Editing a nanobody against a Rid family hydrolase

The surface this nanobody covers, on a Rid family hydrolase from Alphaproteobacteria, consists mainly of a short helix near the N-terminus and the loops beside it. It offers exposed backbone, nonpolar side chains and a few charges. The binder meets it largely through CDR3, with the other CDRs and the framework leaning on the helix. All structures and outcomes here come from computation, and none has been measured.

Target sequence: MTSQLKAIVPAGMEGAGPAYGFAPGRVAGGFLFVAGQIGMDRNGNLGQTVQEQASMALNNLELVLKEAGCTLADVVVLNTFHVGDCTTVNEWFLPLKKDIFPAPYPAWTSMGITSLAIPGVLIEISAIAEMPNMRAG

Starting binder: EVQLVESGGGLVQTGGSLRLSCTASGSISIFEVMGWYRQVPGTQYELVAGIWRSGSIKYEDSVKGRFTISRDNAKNTLYLQMNSLKPEDTGMYYCAGIKNIFGFDSWGQGTQVTVSS

Backbone model:
Amino acid sequence: MTSQLKAIVPAGMEGAGPAYGFAPGRVAGGFLFVAGQIGMDRNGNLGQTVQEQASMALNNLELVLKEAGCTLADVVVLNTFHVGDCTTVNEWFLPLKKDIFPAPYPAWTSMGITSLAIPGVLIEISAIAEMPNMRAG
Amino acid sequence: EVQLVESGGGLVQTGGSLRLSCTASGSISIFEVMGWYRQVPGTQYELVAGIWRSGSIKYEDSVKGRFTISRDNAKNTLYLQMNSLKPEDTGMYYCAGIKNIFGFDSWGQGTQVTVSS
């Protein structure tokens, strides 16, 4: 069975693919690849703190997961990109992340970066999830 | 949230013209890009014509030279002038505005364009 054809696009996100050439999620090879999510609400307002943006980004990740029939427990790879010095980010981010992703935990890569694409964005989170049909057989 | 309403669709003969309008309930200056989309088989939507906040304009190849997108920020309205219409232009046309590439778009309900032979 080919998995090549399905873009995962939550309702209200359909314009970005044709305009910018990307999809919020893509299913291929039994996995869901989730494009980077940021701490922005439905109206385009950024969270006012990095902690608020992180929580919002994770909520947006979950919207894409749910659209594909996945949950946070299906996430096998997690990438987080933190603007600035990330040597202290883990003091608050590790507890947050551990509360959200259950065992056996995603393979996680975290790094500090100079900037993200939109002014004021402090964190971007991407993920790969295993599709439930793949496990059920 | 800004709501978008399309109008101007209808039935027209090959070679004819239509002008689509998209009226917003609020300021369209909030959108980084506004565009006209149509559904295509096997994909979700095709961008027929888009206009960015910068003023940059992009058209799908098959409509270049025949369609013209424009906007009037004072009237909060987006337009698509469709000239030299062909049967393959038939479809449901949607107006959409994107505030940023990470968030939710504003979409209209669509207006039908039917081009007869």

Numbering runs sequentially along each chain and follows no antibody scheme. Each candidate edits the template, the best binder so far, and is compared with it.

1. Q: Binder Val33 in CDR1 touches target Tyr20. In CDR3, Asn100 touches target Met40 and Ile118, and Phe104 sits among target Ala11, Gly12, Met13, Arg42 and Leu63. What does Val33Thr + Asn100Leu + Phe104Met do? A: It is predicted to be strongly deleterious, and no reliable pose emerges. Losing the ring at 104 may leave its pocket poorly filled, although the edits cannot be separated.

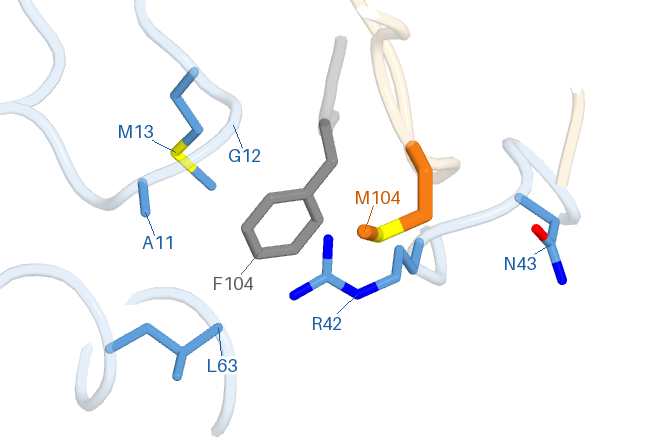
Phe104Met is overlaid on the template's pose near target Met13, Arg42 and Leu63, with the old side chain gray, the new one orange and target residues blue. The close-ups each come from a single predicted structure, whose polar contacts are dashed; the description keeps to bonds found in a majority of the models.

2. Q: Also in CDR3, Lys99 hydrogen-bonds to the backbone of target Asn43, and Phe102 rests against target Gly36, Ile38, Ile118 and Glu124. How does Lys99Pro + Phe102Tyr + Phe104Ala fare? A: This too is predicted to be strongly deleterious. The binder's placement becomes uncertain, plausibly because alanine leaves most of Phe104's space empty.

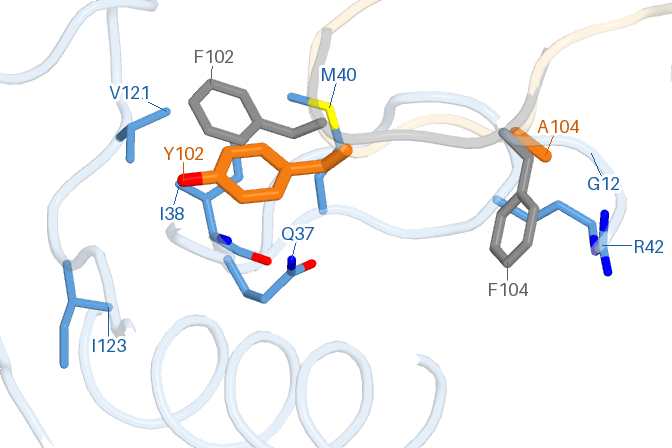
Phe102Tyr + Phe104Ala is overlaid on the template's pose near target Gly12, Ile38 and Arg42.

3. Q: CDR3's Ile101 touches target Tyr20 and Phe22, while Asp105 hydrogen-bonds to the target backbone at Gly12, Glu14 and Gly15. What about Ile101Trp + Phe102Leu + Asp105Ser? A: The predicted effect is strongly deleterious. With no dependable pose, crowding at 101 and lost hydrogen bonds at 105 remain guesses.

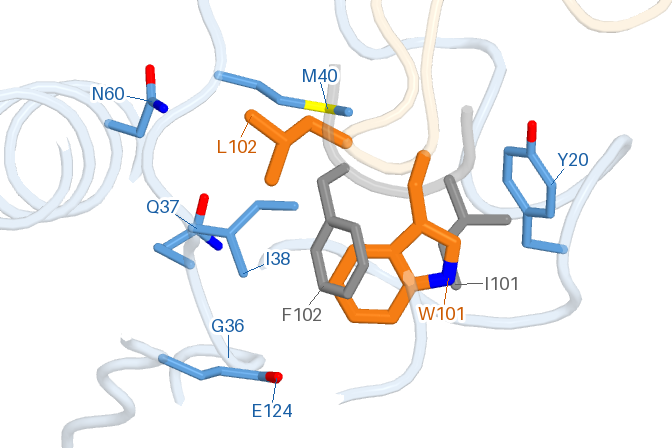
Ile101Trp + Phe102Leu appears with target Tyr20, Ile38 and Glu124.

4. Q: Binder Asp105 makes those hydrogen bonds close to the like charge of target Glu14. What happens with Asp105Tyr alone? A: It is predicted to be strongly deleterious, leaving no trustworthy pose. A bulky ring probably cannot replace a compact carboxylate against the backbone, whatever repulsion it relieves.

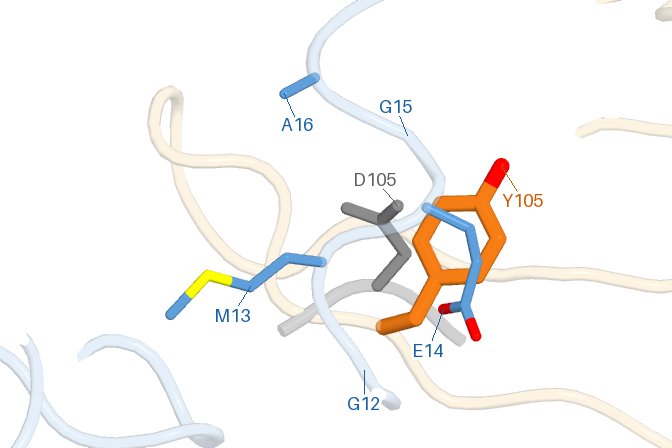
Asp105Tyr is drawn beside target Gly12 through Ala16.

5. Q: Binder Phe102 touches both nonpolar residues and acidic Glu124 on the target. How does Phe102Arg compare? A: The edit is predicted to be neutral and is not kept. Arginine still contacts target Ile38 and Ile118 and forms a salt bridge with Glu124, which may just repay the cost of losing the ring and partly burying a charge.

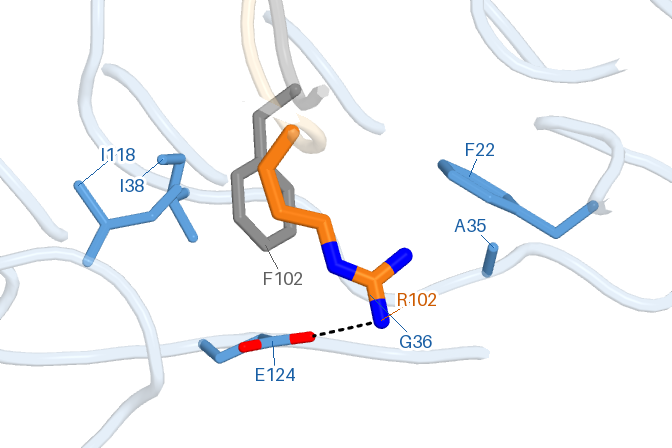
Phe102Arg is shown with target Ile38, Ile118 and Glu124.

6. Q: CDR1's Glu32 grazes target Tyr20, against which binder Val33 and Ile101 both rest. What follows from Glu32Gln + Val33Ala + Ile101Lys? A: The candidate is predicted to be strongly deleterious and cannot be placed reliably. Shrinking one nonpolar side chain and charging another probably suits this aromatic patch poorly.

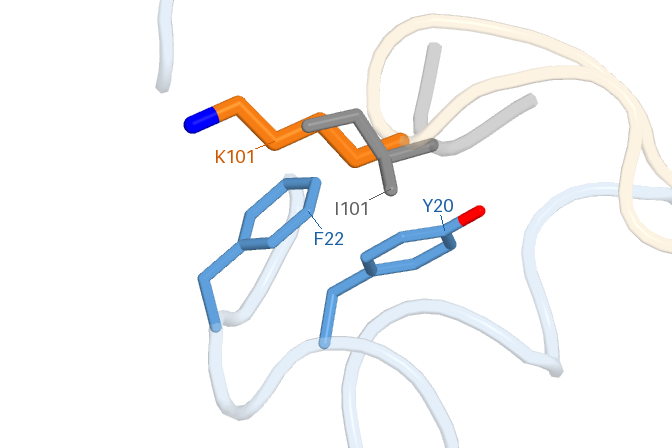
Ile101Lys appears beside target Tyr20 and Phe22.

7. Q: CDR3's Ile98 touches target Gly15 and Tyr20, while Lys99 and Asp105 bond to target backbone. What does Ile98Thr + Lys99Pro + Asp105Thr bring? A: The set is predicted to be neutral, so the starting design remains the template. Thr98 keeps target Tyr20, Pro99 loses the bond to target Asn43, and Thr105 retains only the backbone bond to target Gly12. New hydrogen bonds from binder Glu32 to target Tyr20 and binder Trp107 to target Glu14 may compensate.

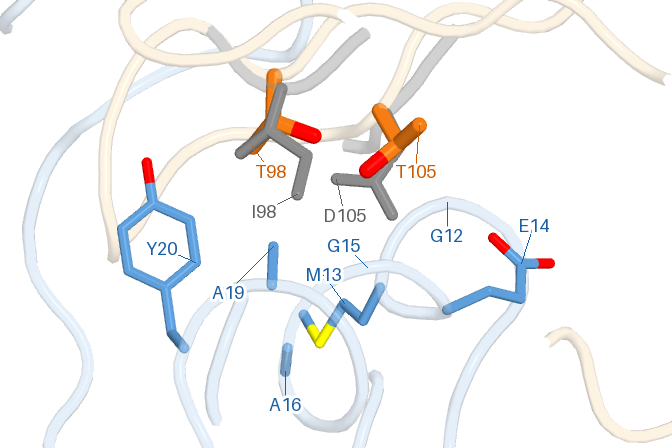
Ile98Thr + Asp105Thr is drawn with target Gly12, Gly15 and Tyr20.

8. Q: Binder Ile98 lies on the target helix, Lys99 on target Asn43, and Phe102 by target Gly36. What of Ile98Leu + Lys99Trp + Phe102His? A: It is predicted to be beneficial and becomes the template. Leu98 keeps the same partners, Trp99 covers target Asn43 and Gly44, and His102 hydrogen-bonds to the backbone of target Gly36. Broader packing and a ring with a polar partner may both help, but neither is isolated.

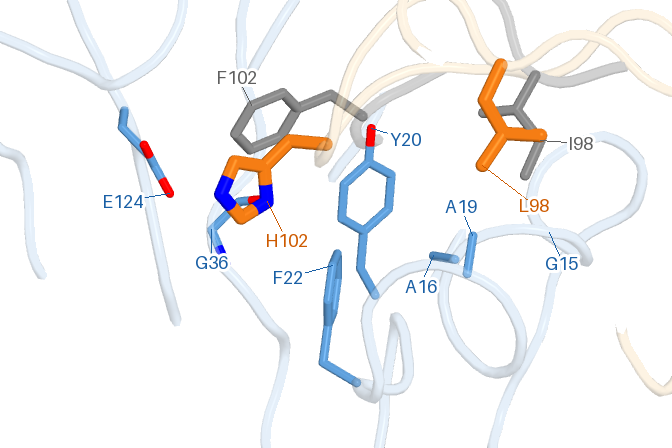
Ile98Leu + Phe102His is shown with target Gly15, Tyr20 and Gly36.

9. Q: Binder Trp99 covers target Asn43 and Gly44, Asn100 meets target Met40 and Ile118, and Ile101 meets target Tyr20 and Phe22. How does Trp99Tyr + Asn100Asp + Ile101Leu fare? A: The combination is predicted to be deleterious. All those contacts survive, so they do not explain the result. A charge at 100 beside nonpolar residues is one possible cost.

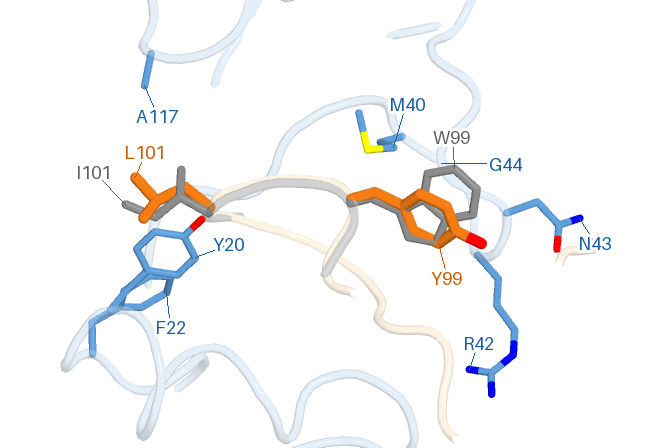
Trp99Tyr + Ile101Leu appears with target Tyr20, Phe22 and Asn43.

10. Q: CDR2's Lys58 brushes target Pro18, Phe104 occupies its pocket, and Asp105 bonds to target backbone. What does Lys58Ile + Phe104Lys + Asp105Ala do? A: It is predicted to be strongly deleterious, with no credible pose. Likely reasons are a positive charge near target Arg42 and the missing carboxylate at 105.

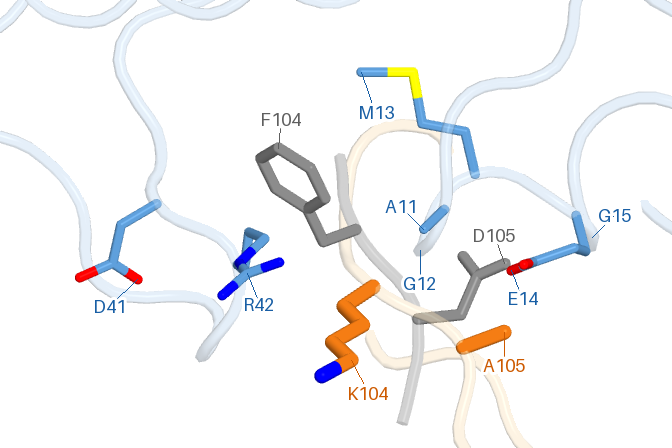
Phe104Lys + Asp105Ala is drawn with target Gly12, Glu14 and Arg42.

11. Q: CDR1's Ile30 has no lasting target contact, Leu98 touches target Gly15 and Tyr20, and Phe104's pocket now includes target Asp41 and Asn60. What about Ile30Lys + Leu98Ile + Phe104Trp? A: This candidate is predicted to be beneficial, and all three edits enter the template. Trp104 keeps the packing and adds hydrogen bonds to target Asn60 and the backbone of Met40. Since Lys30 gains no steady partner and Ile98 keeps the same ones, the larger, hydrogen-bonding ring is a plausible but unproven explanation.

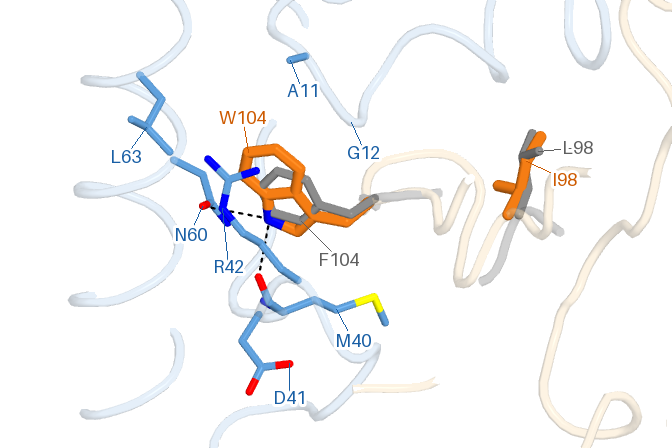
Leu98Ile + Phe104Trp is shown with target Met40, Arg42 and Asn60.

12. Q: Binder Glu32 skims target Tyr20, Ile98 presses against it, and Asp105 holds the target backbone. What comes of Glu32Asp + Ile98Val + Asp105Phe? A: The prediction is strongly deleterious, and the pose is unresolved. The resemblance to Asp105Tyr points toward the ring at 105, though the shorter side chains could contribute.

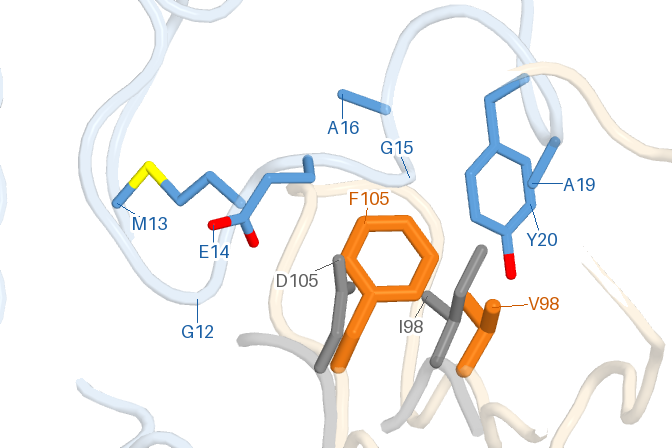
Ile98Val + Asp105Phe appears with target Glu14, Gly15 and Tyr20.

13. Q: The side chain of binder Asp105 reaches the backbone of both target Glu14 and Gly15. What does Asp105Thr do by itself? A: It is predicted to be deleterious. Threonine keeps the bonds to target Gly12 and Gly15 but loses that to Glu14, and some CDR3 packing disappears. Its hydroxyl seems a partial substitute, whose cost may be offset in the different setting of candidate 7.

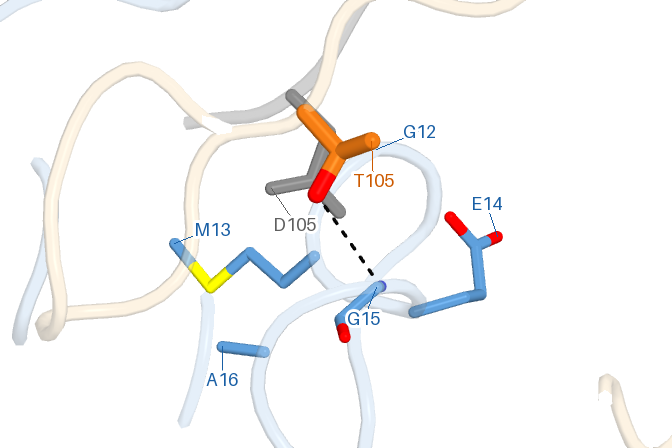
Asp105Thr is drawn beside target Gly12 through Ala16.

14. Q: Binder Lys58 now lacks a steady contact, Ile98 lies on the target helix, and CDR3's Gly103 lightly touches target Met13, Ile38 and Met40. How does Lys58Gln + Ile98Leu + Gly103Met compare? A: It is predicted to be strongly deleterious, without a reliable pose. Because candidate 8 tolerates Leu98, suspicion falls on Met103, which may crowd the site or distort the loop.

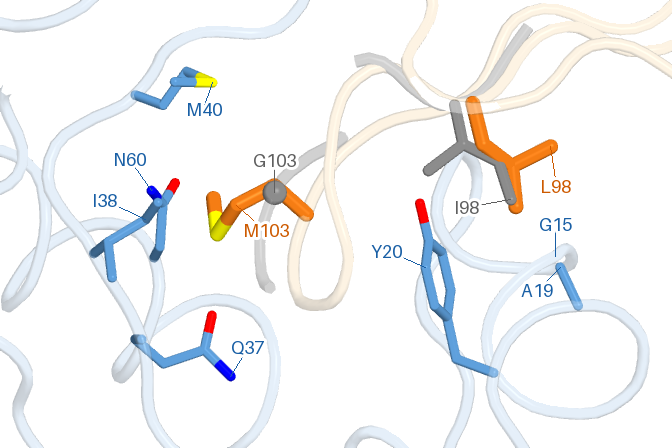
Ile98Leu + Gly103Met is shown with target Tyr20, Ile38 and Met40.

15. Q: Binder Asn100 rests on target Met40 and Ile118. What does Asn100Gln change? A: The edit is predicted to be beneficial and joins the template. Glutamine has the same partners, and a few contacts elsewhere vanish, so the contacts offer no clear explanation. Its extra methylene may fit these nonpolar side chains better.

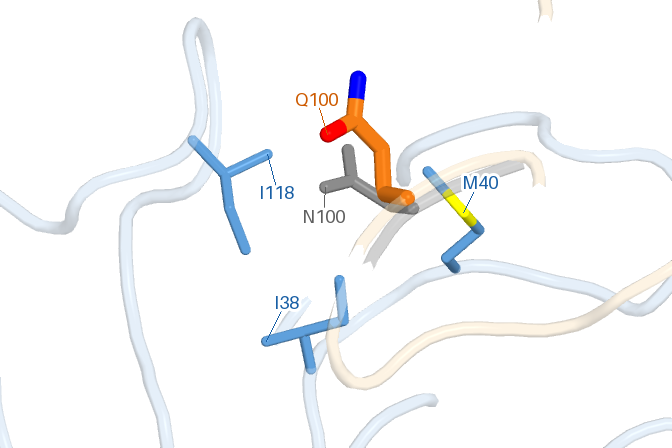
Asn100Gln appears with target Ile38, Met40 and Ile118.

16. Q: CDR3's Ser106 only just reaches target Arg42. What about Ser106Thr? A: This one is predicted to be neutral, and the template stays. Threonine makes the same glancing contact, so its added methyl probably has little to act on.

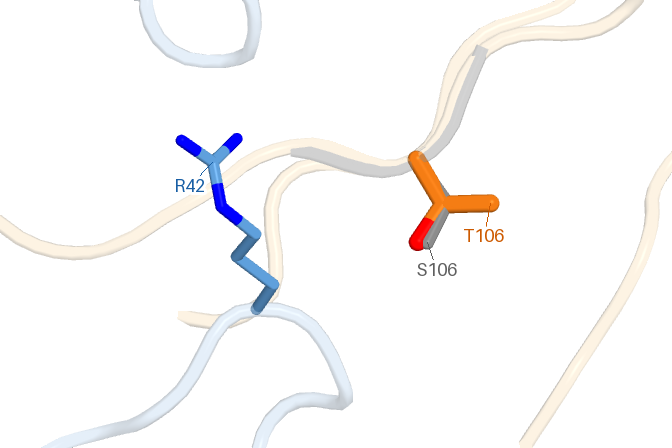
Ser106Thr is drawn beside target Arg42.

17. Q: Binder Trp99 covers target Asn43 and Gly44, His102 bonds to target Gly36, and Trp104 to target Met40 and Asn60. What does Trp99Asn + His102Lys + Trp104Asn do? A: Together they are predicted to be strongly deleterious. No convincing pose remains, presumably because removing three rings strips away much of the packing surface.

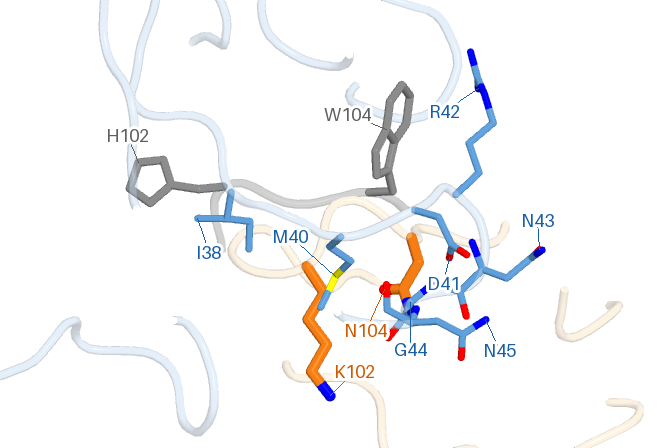
His102Lys + Trp104Asn is overlaid on the template's pose near target Ile38, Met40 and Arg42.

18. Q: Binder Asp105 still bonds to target backbone near the charge of Glu14. How does Asp105Ala fare alone? A: It is predicted to be strongly deleterious, leaving the placement uncertain. Alanine adds no bulk, which suggests that aspartate's side-chain hydrogen bonds themselves matter.

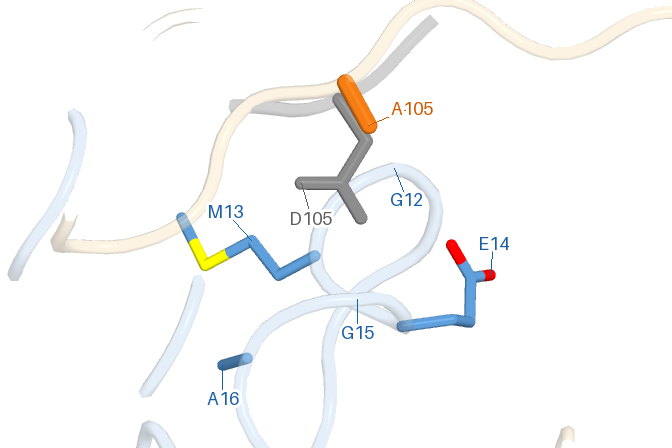
Asp105Ala is shown beside target Gly12 through Ala16.

The best design overall is candidate 15, which carries Ile30Lys + Lys99Trp + Asn100Gln + Phe102His + Phe104Trp, with position 98 back at isoleucine. Relative to the start, this set is predicted to be strongly beneficial, and its interface is modelled with confidence.

Final binder: EVQLVESGGGLVQTGGSLRLSCTASGSISKFEVMGWYRQVPGTQYELVAGIWRSGSIKYEDSVKGRFTISRDNAKNTLYLQMNSLKPEDTGMYYCAGIWQIHGWDSWGQGTQVTVSS

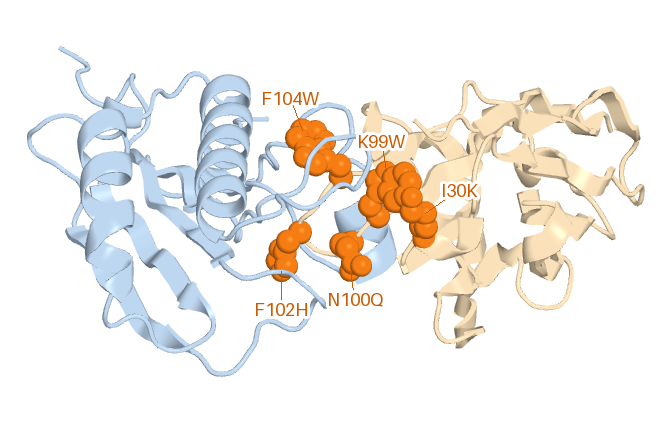
The whole final complex shows the target in pale blue, the binder in pale orange and the side chains that differ from the start as orange spheres.

What does this target want from a binder? The predictions favor a CDR3 that combines ring packing with hydrogen bonds to target backbone. Binder Asp105 has the clearest support, probably because its carboxylate suits the backbone NH groups at the start of the target helix. The favored rings, each introduced alongside other edits, are Trp104 in the pocket by target Met13, Arg42 and Asn60, Trp99 over target Asn43 and Gly44, and His102 at target Gly36. Arginine is also tolerated at 102 in the starting design.

Around these, the predictions favor binder Gln100 against target Met40 and Ile118, and keeping nonpolar Val33, Ile98 and Ile101 around target Tyr20. They argue against replacing Asp105, especially with alanine or an aromatic residue. More tentatively, since the evidence comes from combined edits, they disfavor a nonaromatic side chain at 104, bulk at 103, and charge at 100 or 101.